A binder for this site had to cover an exposed sheet on which greasy valine, isoleucine, leucine and phenylalanine side chains lay among polar and charged ones. Burying nonpolar surface generally favors association, but stripping water from a polar group carries a cost unless that group finds a new partner. The target was a bacterial DUF1579 domain-containing protein, and the design was a 65-residue minibinder.

Target sequence: MKYLILTALLAFADIGFCDSLPSEITPKQPTDSSLTNLLSPVGMYVVKLPSASGMGRVIILHIFKNGNALRSNIYIGRPHGDYAEEGKWQQNTDTLKLTLTGYTSRYGKEKLSKTLLFKITRNGLVTIKYDETPFGRKQINFTKVHESF

Starting binder: MKEKLIEKHLEKMLDHLEFILEKFSENGSFTAEQVKESLKGIRKVLKEILNSDDFEFEEEEEEEE

The two are predicted to dock like this:
């Protein structure tokens, strides 16, 4: 009888906190992204993660001006497991969308299809949607690398 | 010395990554210049990690190439 409980809640239906909703549909569009003076995601980003069997795992994102993107996965001390993934990126306000379509390792190339989402911040990238949760971590924070050669 | 150990690990890691990343330039997805730029940045990052006070080499059982 679970739905009977929900019916009682609906009959309780004075959830209209008066003016709380009327404008949600209209002027809420943040269409003027230029007003926020957007941060460019172009650059290189790094995170170091624990490795179950080794000296650590490093993930590097390289976001290129021309719309290309590269994610490199490096196992320190165990390079046979290293791989890289290629794709494209797009920016929507403070959100970076990364679409990965190619994979390579020392054994060859493969196709893949992944979409990742990040929040662009001054100091790096914060995952919104990511394809793994290493050691149960819900969120991975990539730190922007200061490039000088 | 630790400096020589770092350079040994770094060189080996970069050789493997170069082999992997060059495959992306073979089909025109990336230019050779983009691959080189990425490897240069990766070298800098890995060197900083390996030099950090928090990093410890567990062993030197990396046989060879």
């Amino acid at each position: 009888m679970k739905y009977l409980i929900l019916t009682a809640l609906l009959a309780f239906a004075d959830i209209g906190f008066c003016d709380s909703l009327p404008s949600e549909i209209t002027p809420k569009q943040p269409t003027d992204s230029s007003l926020t003076n957007l941060l460019s995601p172009v650059g290189m980003y790094v995170v170091k993660l624990p490795s179950a069997s080794g000296m650590g795992r490093v993930i590097i994102l390289h976001i290129f001006k021309n719309g290309n993107a590269l994610r490199s996965n490096i196992y320190i001390g165990r390079p046979h497991g290293d791989y890289a993934e290629e794709g494209k990126w797009q920016q929507n306000t403070d959100t970076l969308k990364l679409t990965l379509t190619g994979y390579t390792s020392r054994y060859g190339k493969e196709k893949l299809s992944k979409t990742l989402l990040f929040k662009i911040t001054r100091n790096g990238l914060v995952t919104i949607k990511y394809d793994e949760t290493p050691f149960g971590r819900k969120q991975i924070n990539f730190t922007k690398v200061h490039e000088s050669f | 010395m630790k400096e020589k150990l770092i350079e040994k690990h770094l060189e080996k890691m970069l050789d493997h990554l170069e082999f992997i990343l060059e495959k992306f330039s073979e089909n025109g997805s990336f230019t050779a210049e983009q691959v080189k730029e990425s490897l240069k940045g990766i070298r800098k990052v890995l060197k900083e990690i390996l030099n950090s006070d928090d990093f410890e080499f567990e062993e030197e059982e990396e046989e060879e190439e």

All structures here were predicted, and every effect on binding was judged by computation from the modelled interface, without any measurement.

The binder laid two helices across the target, with further contacts from their connecting loop and an acidic tail. Each candidate was made from the baseline, meaning the best design so far, and compared with it.

The first candidate combined Q34Y and V45S, both in helix 2, and was predicted to bind far worse. Q34 had hydrogen-bonded to target N66 and N68 while touching F64, and V45 had rested against the target's nonpolar V46, I60 and V145. The variant could not be placed reliably. Losing the amide's bonds or putting a hydroxyl on a greasy patch could each have been responsible.

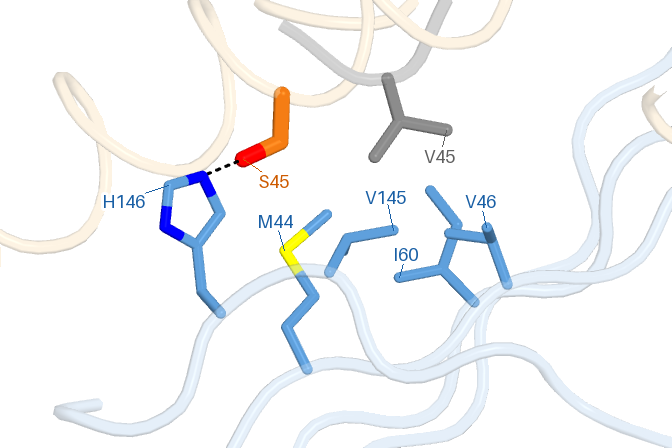
V45S near target M44, V46, I60, V145 and H146, with the old side chain gray, the new one orange and target residues blue. Here and below, any dashes link polar atoms that lie close in one sampled model; only those that persist from model to model count as bonds in the text.

K12M with V45T also came out far behind in the prediction, again without a dependable binding mode. K12, in helix 1, had made no lasting contact, so suspicion fell on position 45. Threonine keeps valine's shape but trades a methyl for a hydroxyl, which the hydrophobic patch probably could not satisfy.

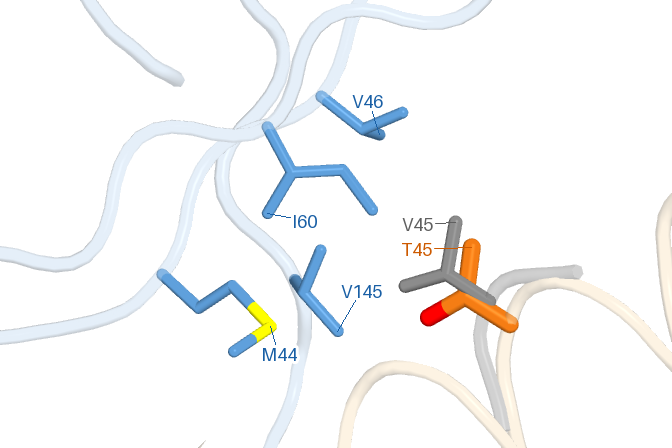
V45T, overlaid on the earlier design's pose, with target M44, V46, I60 and V145.

V45I, on its own, was predicted to be beneficial. Isoleucine met the same target residues, V46, I60 and V145, and binder S38 gained a hydrogen bond to target H62. The extra carbon plausibly filled the patch better while keeping it nonpolar. This candidate became the baseline.

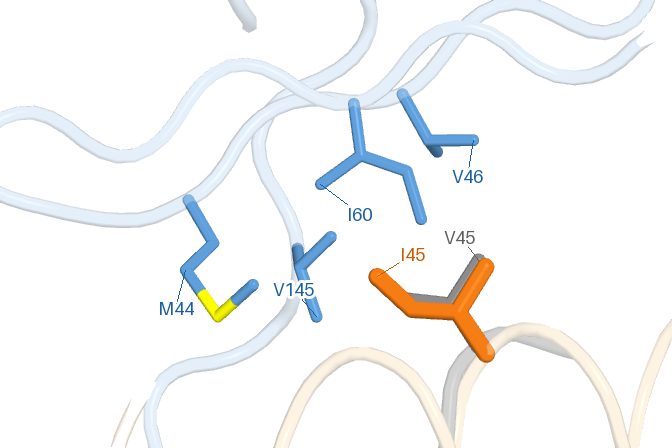
V45I against target M44, V46, I60 and V145.

With F24K in helix 1 and S38H in helix 2, the modelled interaction got much weaker. The phenyl ring had covered target L70, A84, E85, E86 and T104. Lysine formed a salt bridge with E86 and a hydrogen bond to T104, while H38 hydrogen-bonded to target H62 and S72. Yet the binder shifted, and helix 1 lost contacts with target R106 and Y83. The new polar bonds apparently did not repay the disturbed packing.

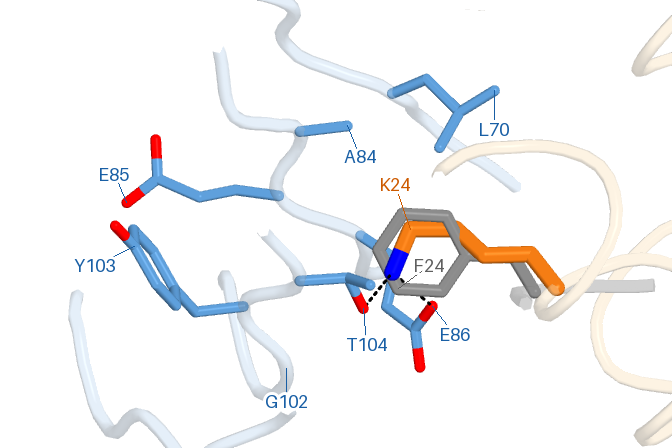
F24K among target L70, A84, E85, E86 and T104.

The single mutation S29V, in the connecting loop, was predicted to be strongly deleterious. The backbone still bonded to target N68, but a hydrogen bond to target E86 gave way to simple contact. Binder Q34 also lost its bond to N68, and binder I20 left target Y83. These changes did not clearly explain so large an effect, though a β-branched residue may have suited the loop's conformation poorly.

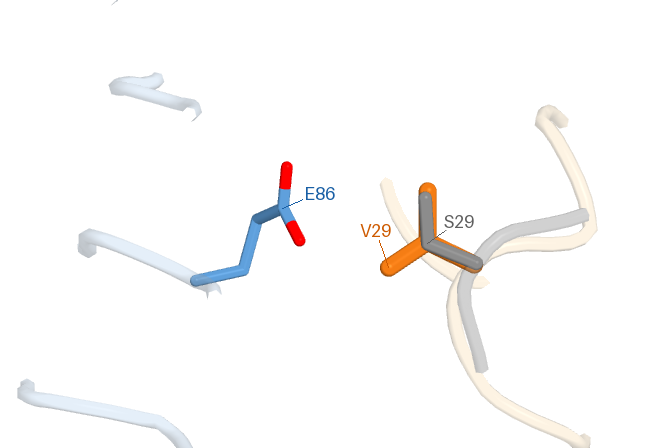
S29V beside target E86.

Two charge reversals in helix 2, E33K and K44E, were predicted to be neutral. Neither position engaged the target steadily before or after, which probably explained the tolerance. Binder S29 lost its hydrogen bond to target E86 here too, suggesting that this bond was dispensable. The baseline was kept.

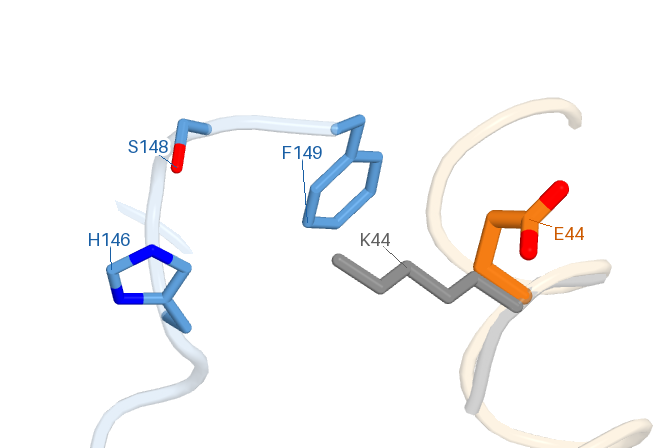
K44E near target H146, S148 and F149.

G41Y was expected to give a far weaker binder. This helix 2 glycine had only grazed target M44, and with tyrosine no reliable complex emerged. Most likely the helix lay too close to the target there to admit a ring: a residue with little contact need not have room beside it.

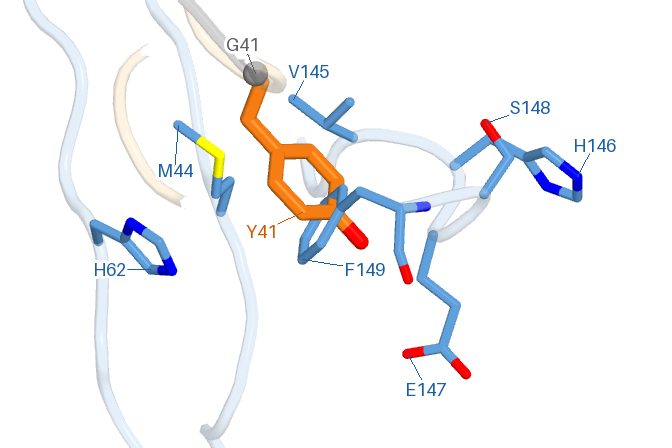
G41Y, overlaid on the earlier design's pose, with target M44, H62 and V145 through F149.

The candidate carrying F24V and E37Y was predicted to bind worse. Valine retained target E86 and T104 but no longer reached L70, A84 or E85. In helix 2, Y37 touched target H62 as the glutamate had, while binder S38 lost its packing there. Valine may have been too small, although the tyrosine could equally have carried the cost.

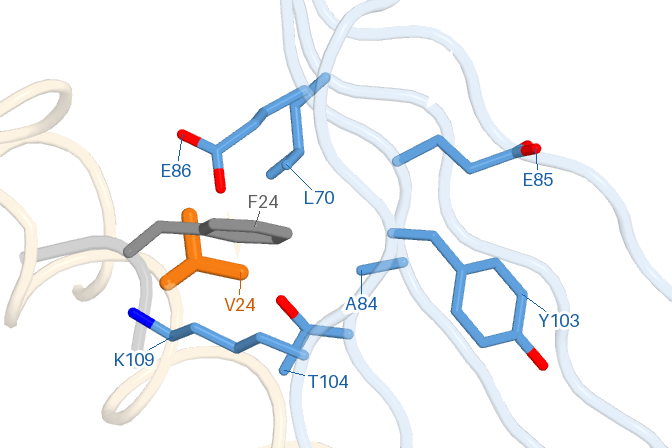
F24V with target L70, A84, E86 and T104.

F24I together with S29K came out ahead in the prediction. Isoleucine touched target A84, E86 and T104, giving up L70 and E85, so an aromatic ring was evidently not required. K29 kept the backbone bond to target N68 and dropped the serine's bond to E86, and binder K23 gained a backbone hydrogen bond with target K109. Neither mutation could be credited separately, and both entered the baseline.

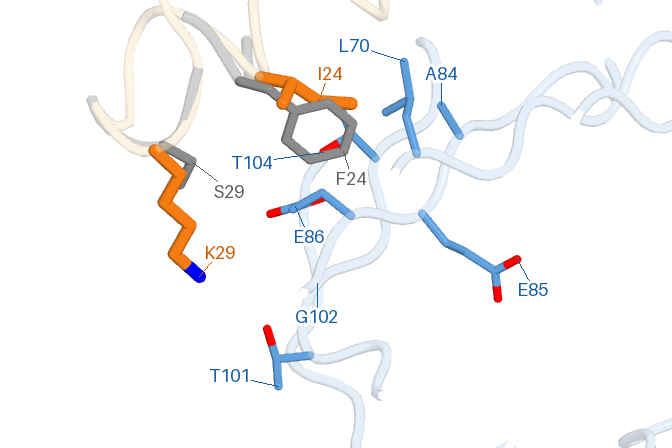
F24I and S29K, with target L70, A84, E86 and T104.

For I20T and K23E, both in helix 1, the prediction was of much weaker binding. I20 had spanned target D82, Y83, T104 and S105, whereas threonine reached only T104. E23 still touched target K109 but lacked the backbone bond, and binder F19 came away from target R106. A smaller, more polar residue at 20 probably loosened the helix, though K23E may have contributed.

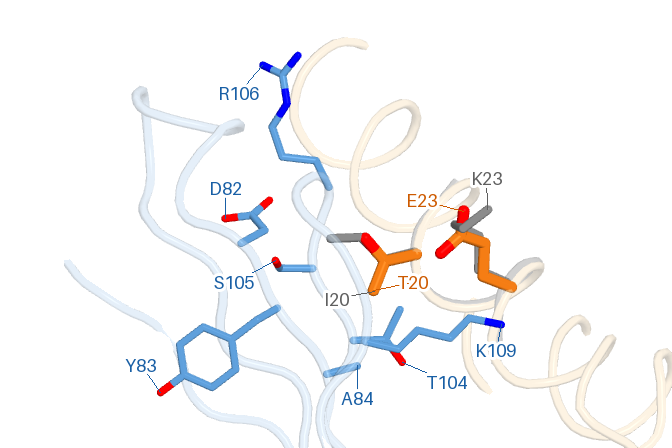
I20T and K23E, with target D82, Y83, T104, S105, R106 and K109.

Pairing K23E with G41L was likewise predicted to be strongly deleterious. This time E23 kept the backbone bond and formed a salt bridge with target K109. L41 pressed against target M44, but other helix 2 residues lost their contacts with target N66, H62 and I60. That pattern suggested a side chain wedging the helix away, consistent with G41Y, although K23E was never tested alone.

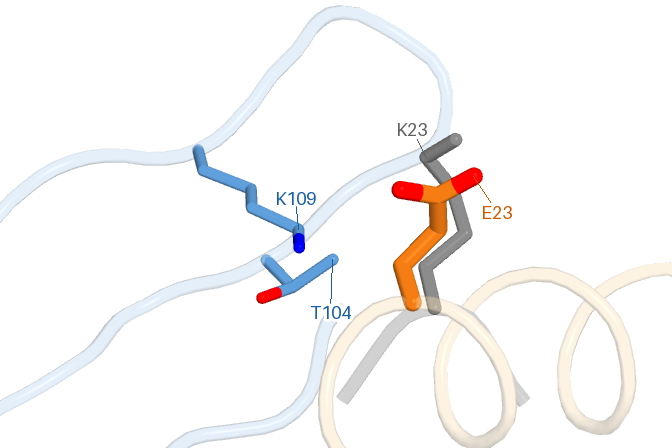
K23E near target T104 and K109.

The modelled interaction got stronger with L17Q in helix 1 and F30L in the loop. Glutamine preserved the leucine's contact with target I74 and added a hydrogen bond to D82, suiting a border between nonpolar and charged surface. L30 stayed on the target's hydrophobic F64 and L70 while releasing polar N68 and E86. Either change could have supplied the gain, and both were carried forward.

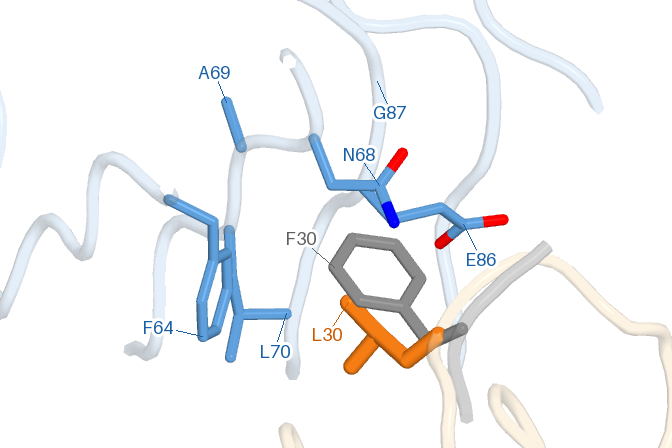
F30L with target F64, N68, L70 and E86.

N27R in helix 1 and E60L in the tail left predicted binding about the same. N27 had touched target K109. Arginine added a salt bridge to target E86 and a hydrogen bond to T104, but brought positive charge close to K109. The previously unengaged position 60 now touched target M55, while binder E58 lost that contact. Gains and losses may have cancelled, and the baseline stood.

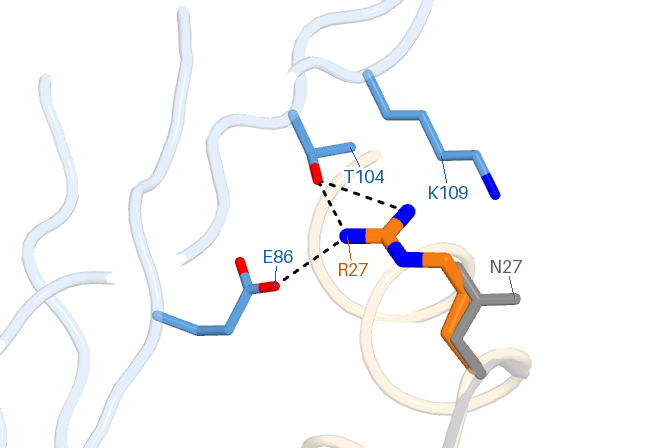
N27R among target E86, T104 and K109.

The combination of H16K and E61I was predicted to be neutral and was not retained. In helix 1, lysine leaned on target P79 as histidine had, although binder K12 lost its own contact with that proline. Tail position 61 had no steady partner either way. The proline seemed to accept a ring or an aliphatic chain alike.

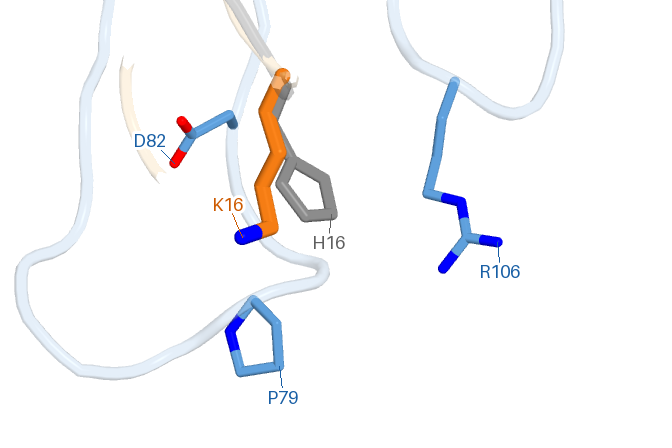
H16K near target P79, D82 and R106.

L50H with E58D came out behind in the prediction. L50, in helix 2, had brushed target I76, and E58 in the tail had lain against target M55, but neither replacement held a contact. Binder L46 also left target V58, and binder F55 left M55. A more polar residue at 50, a shorter one at 58, or both may have loosened this end of the interface.

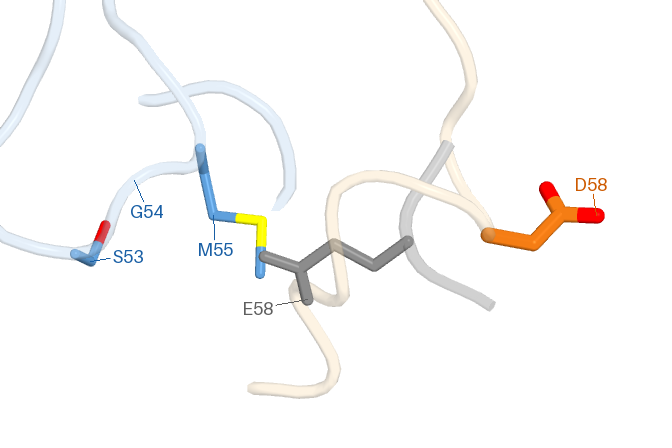
E58D near target S53, G54 and M55.

Predicted binding was essentially unchanged by N27G and I42F. Glycine gave up most of the contact with target K109. In helix 2, phenylalanine kept the isoleucine's contact with target I60 and extended to M44 and S72. Position 42 thus appeared to have room for a ring, unlike its neighbor 41, but the pair earned no place in the baseline.

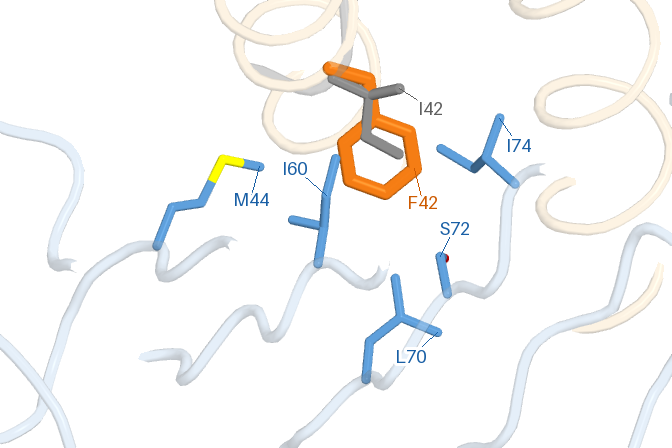
I42F with target M44, I60 and S72.

K12I with K29D was expected to bind about as well as the baseline, which stayed in place. Isoleucine touched target P79 just as lysine had. D29 kept the backbone bond to target N68 and remained against E86 despite their like charges. Charge at 29 therefore seemed to matter little, arguing against a simple electrostatic reading of S29K.

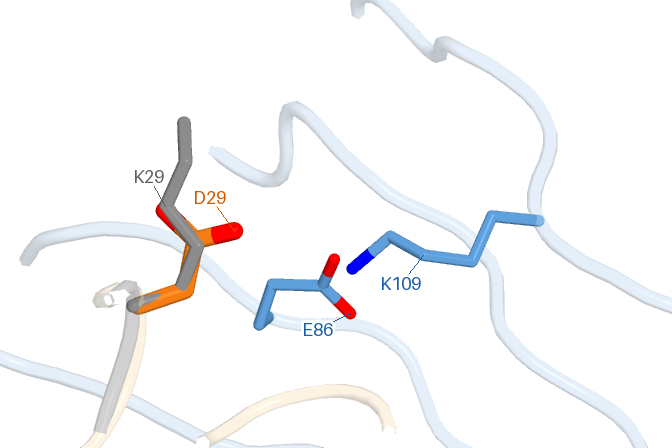
K29D near target E86 and K109.

Tested alone, N27R was predicted to be neutral and was not adopted. Arginine retained the contact with target K109 and again bonded to E86 and T104. Exposed polar interactions often barely repay the loss of hydration and side-chain freedom, which may have been the case here.

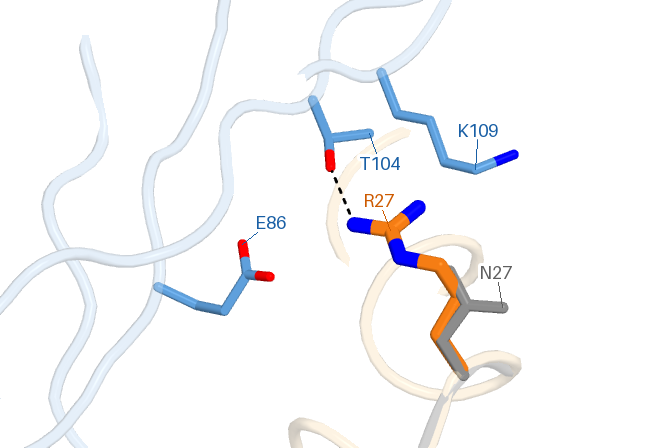
N27R with target E86, T104 and K109.

The candidate with L21A and L30V was predicted to bind far worse. L21, in helix 1, had touched target L70, and L30 had covered both L70 and F64. Alanine made no steady contact, and valine merely skimmed target N68. Shortening both leucines probably left this hydrophobic patch poorly covered, though their separate shares were unknown.

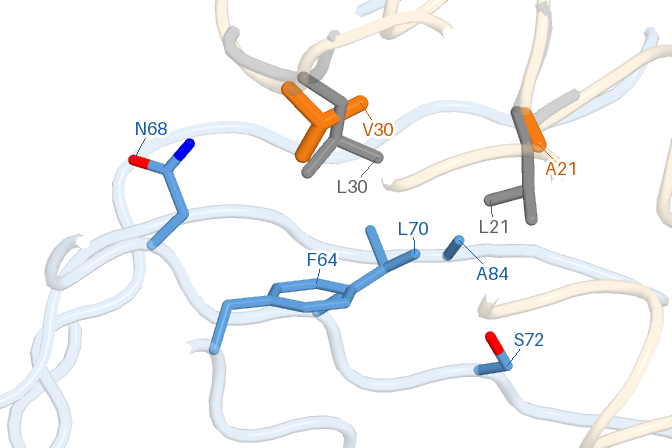
L30V and L21A, with target F64, N68, L70, S72 and A84.

The best design overall was therefore the baseline carrying V45I, F24I, S29K, L17Q and F30L. It had a confidently modelled interface and was predicted to bind far better than the start.

Final binder: MKEKLIEKHLEKMLDHQEFILEKISENGKLTAEQVKESLKGIRKILKEILNSDDFEFEEEEEEEE

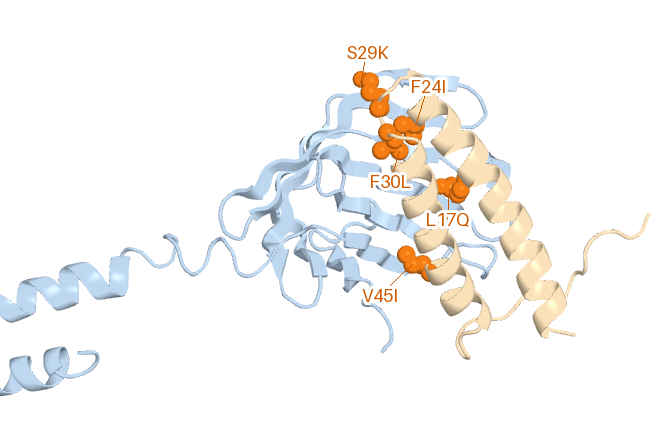
The whole final complex, with the target pale blue, the binder pale orange and side chains that differ from the start as orange spheres.

For this target, the predictions favored well-fitted nonpolar side chains at the main contacts. The clearest case was isoleucine at binder position 45, against target V46, I60 and V145. Evidence from paired mutations also favored isoleucine at 20 and 24 near target T104, and leucine at 21 and 30 over the patch formed by target L70 and F64. Glycine was favored at 41, while 42 accepted isoleucine or phenylalanine. The best design also used binder Q17 to bond with target D82, Q34 with N66 and N68, S38 with H62, and the backbone at 29 with N68, although none of these bonds was tested in isolation.

The predictions argued against bulk at binder position 41 and valine at 29 and, less directly, against hydroxyls at 45 or 20, shortening both leucines at 21 and 30, and weakening the contacts of 50 and 58. Binder positions 12, 16, 27, 33, 44, 60 and 61 appeared tolerant. No candidate that added a salt bridge was predicted to bind better, so the fit of nonpolar side chains deserved attention before added charge.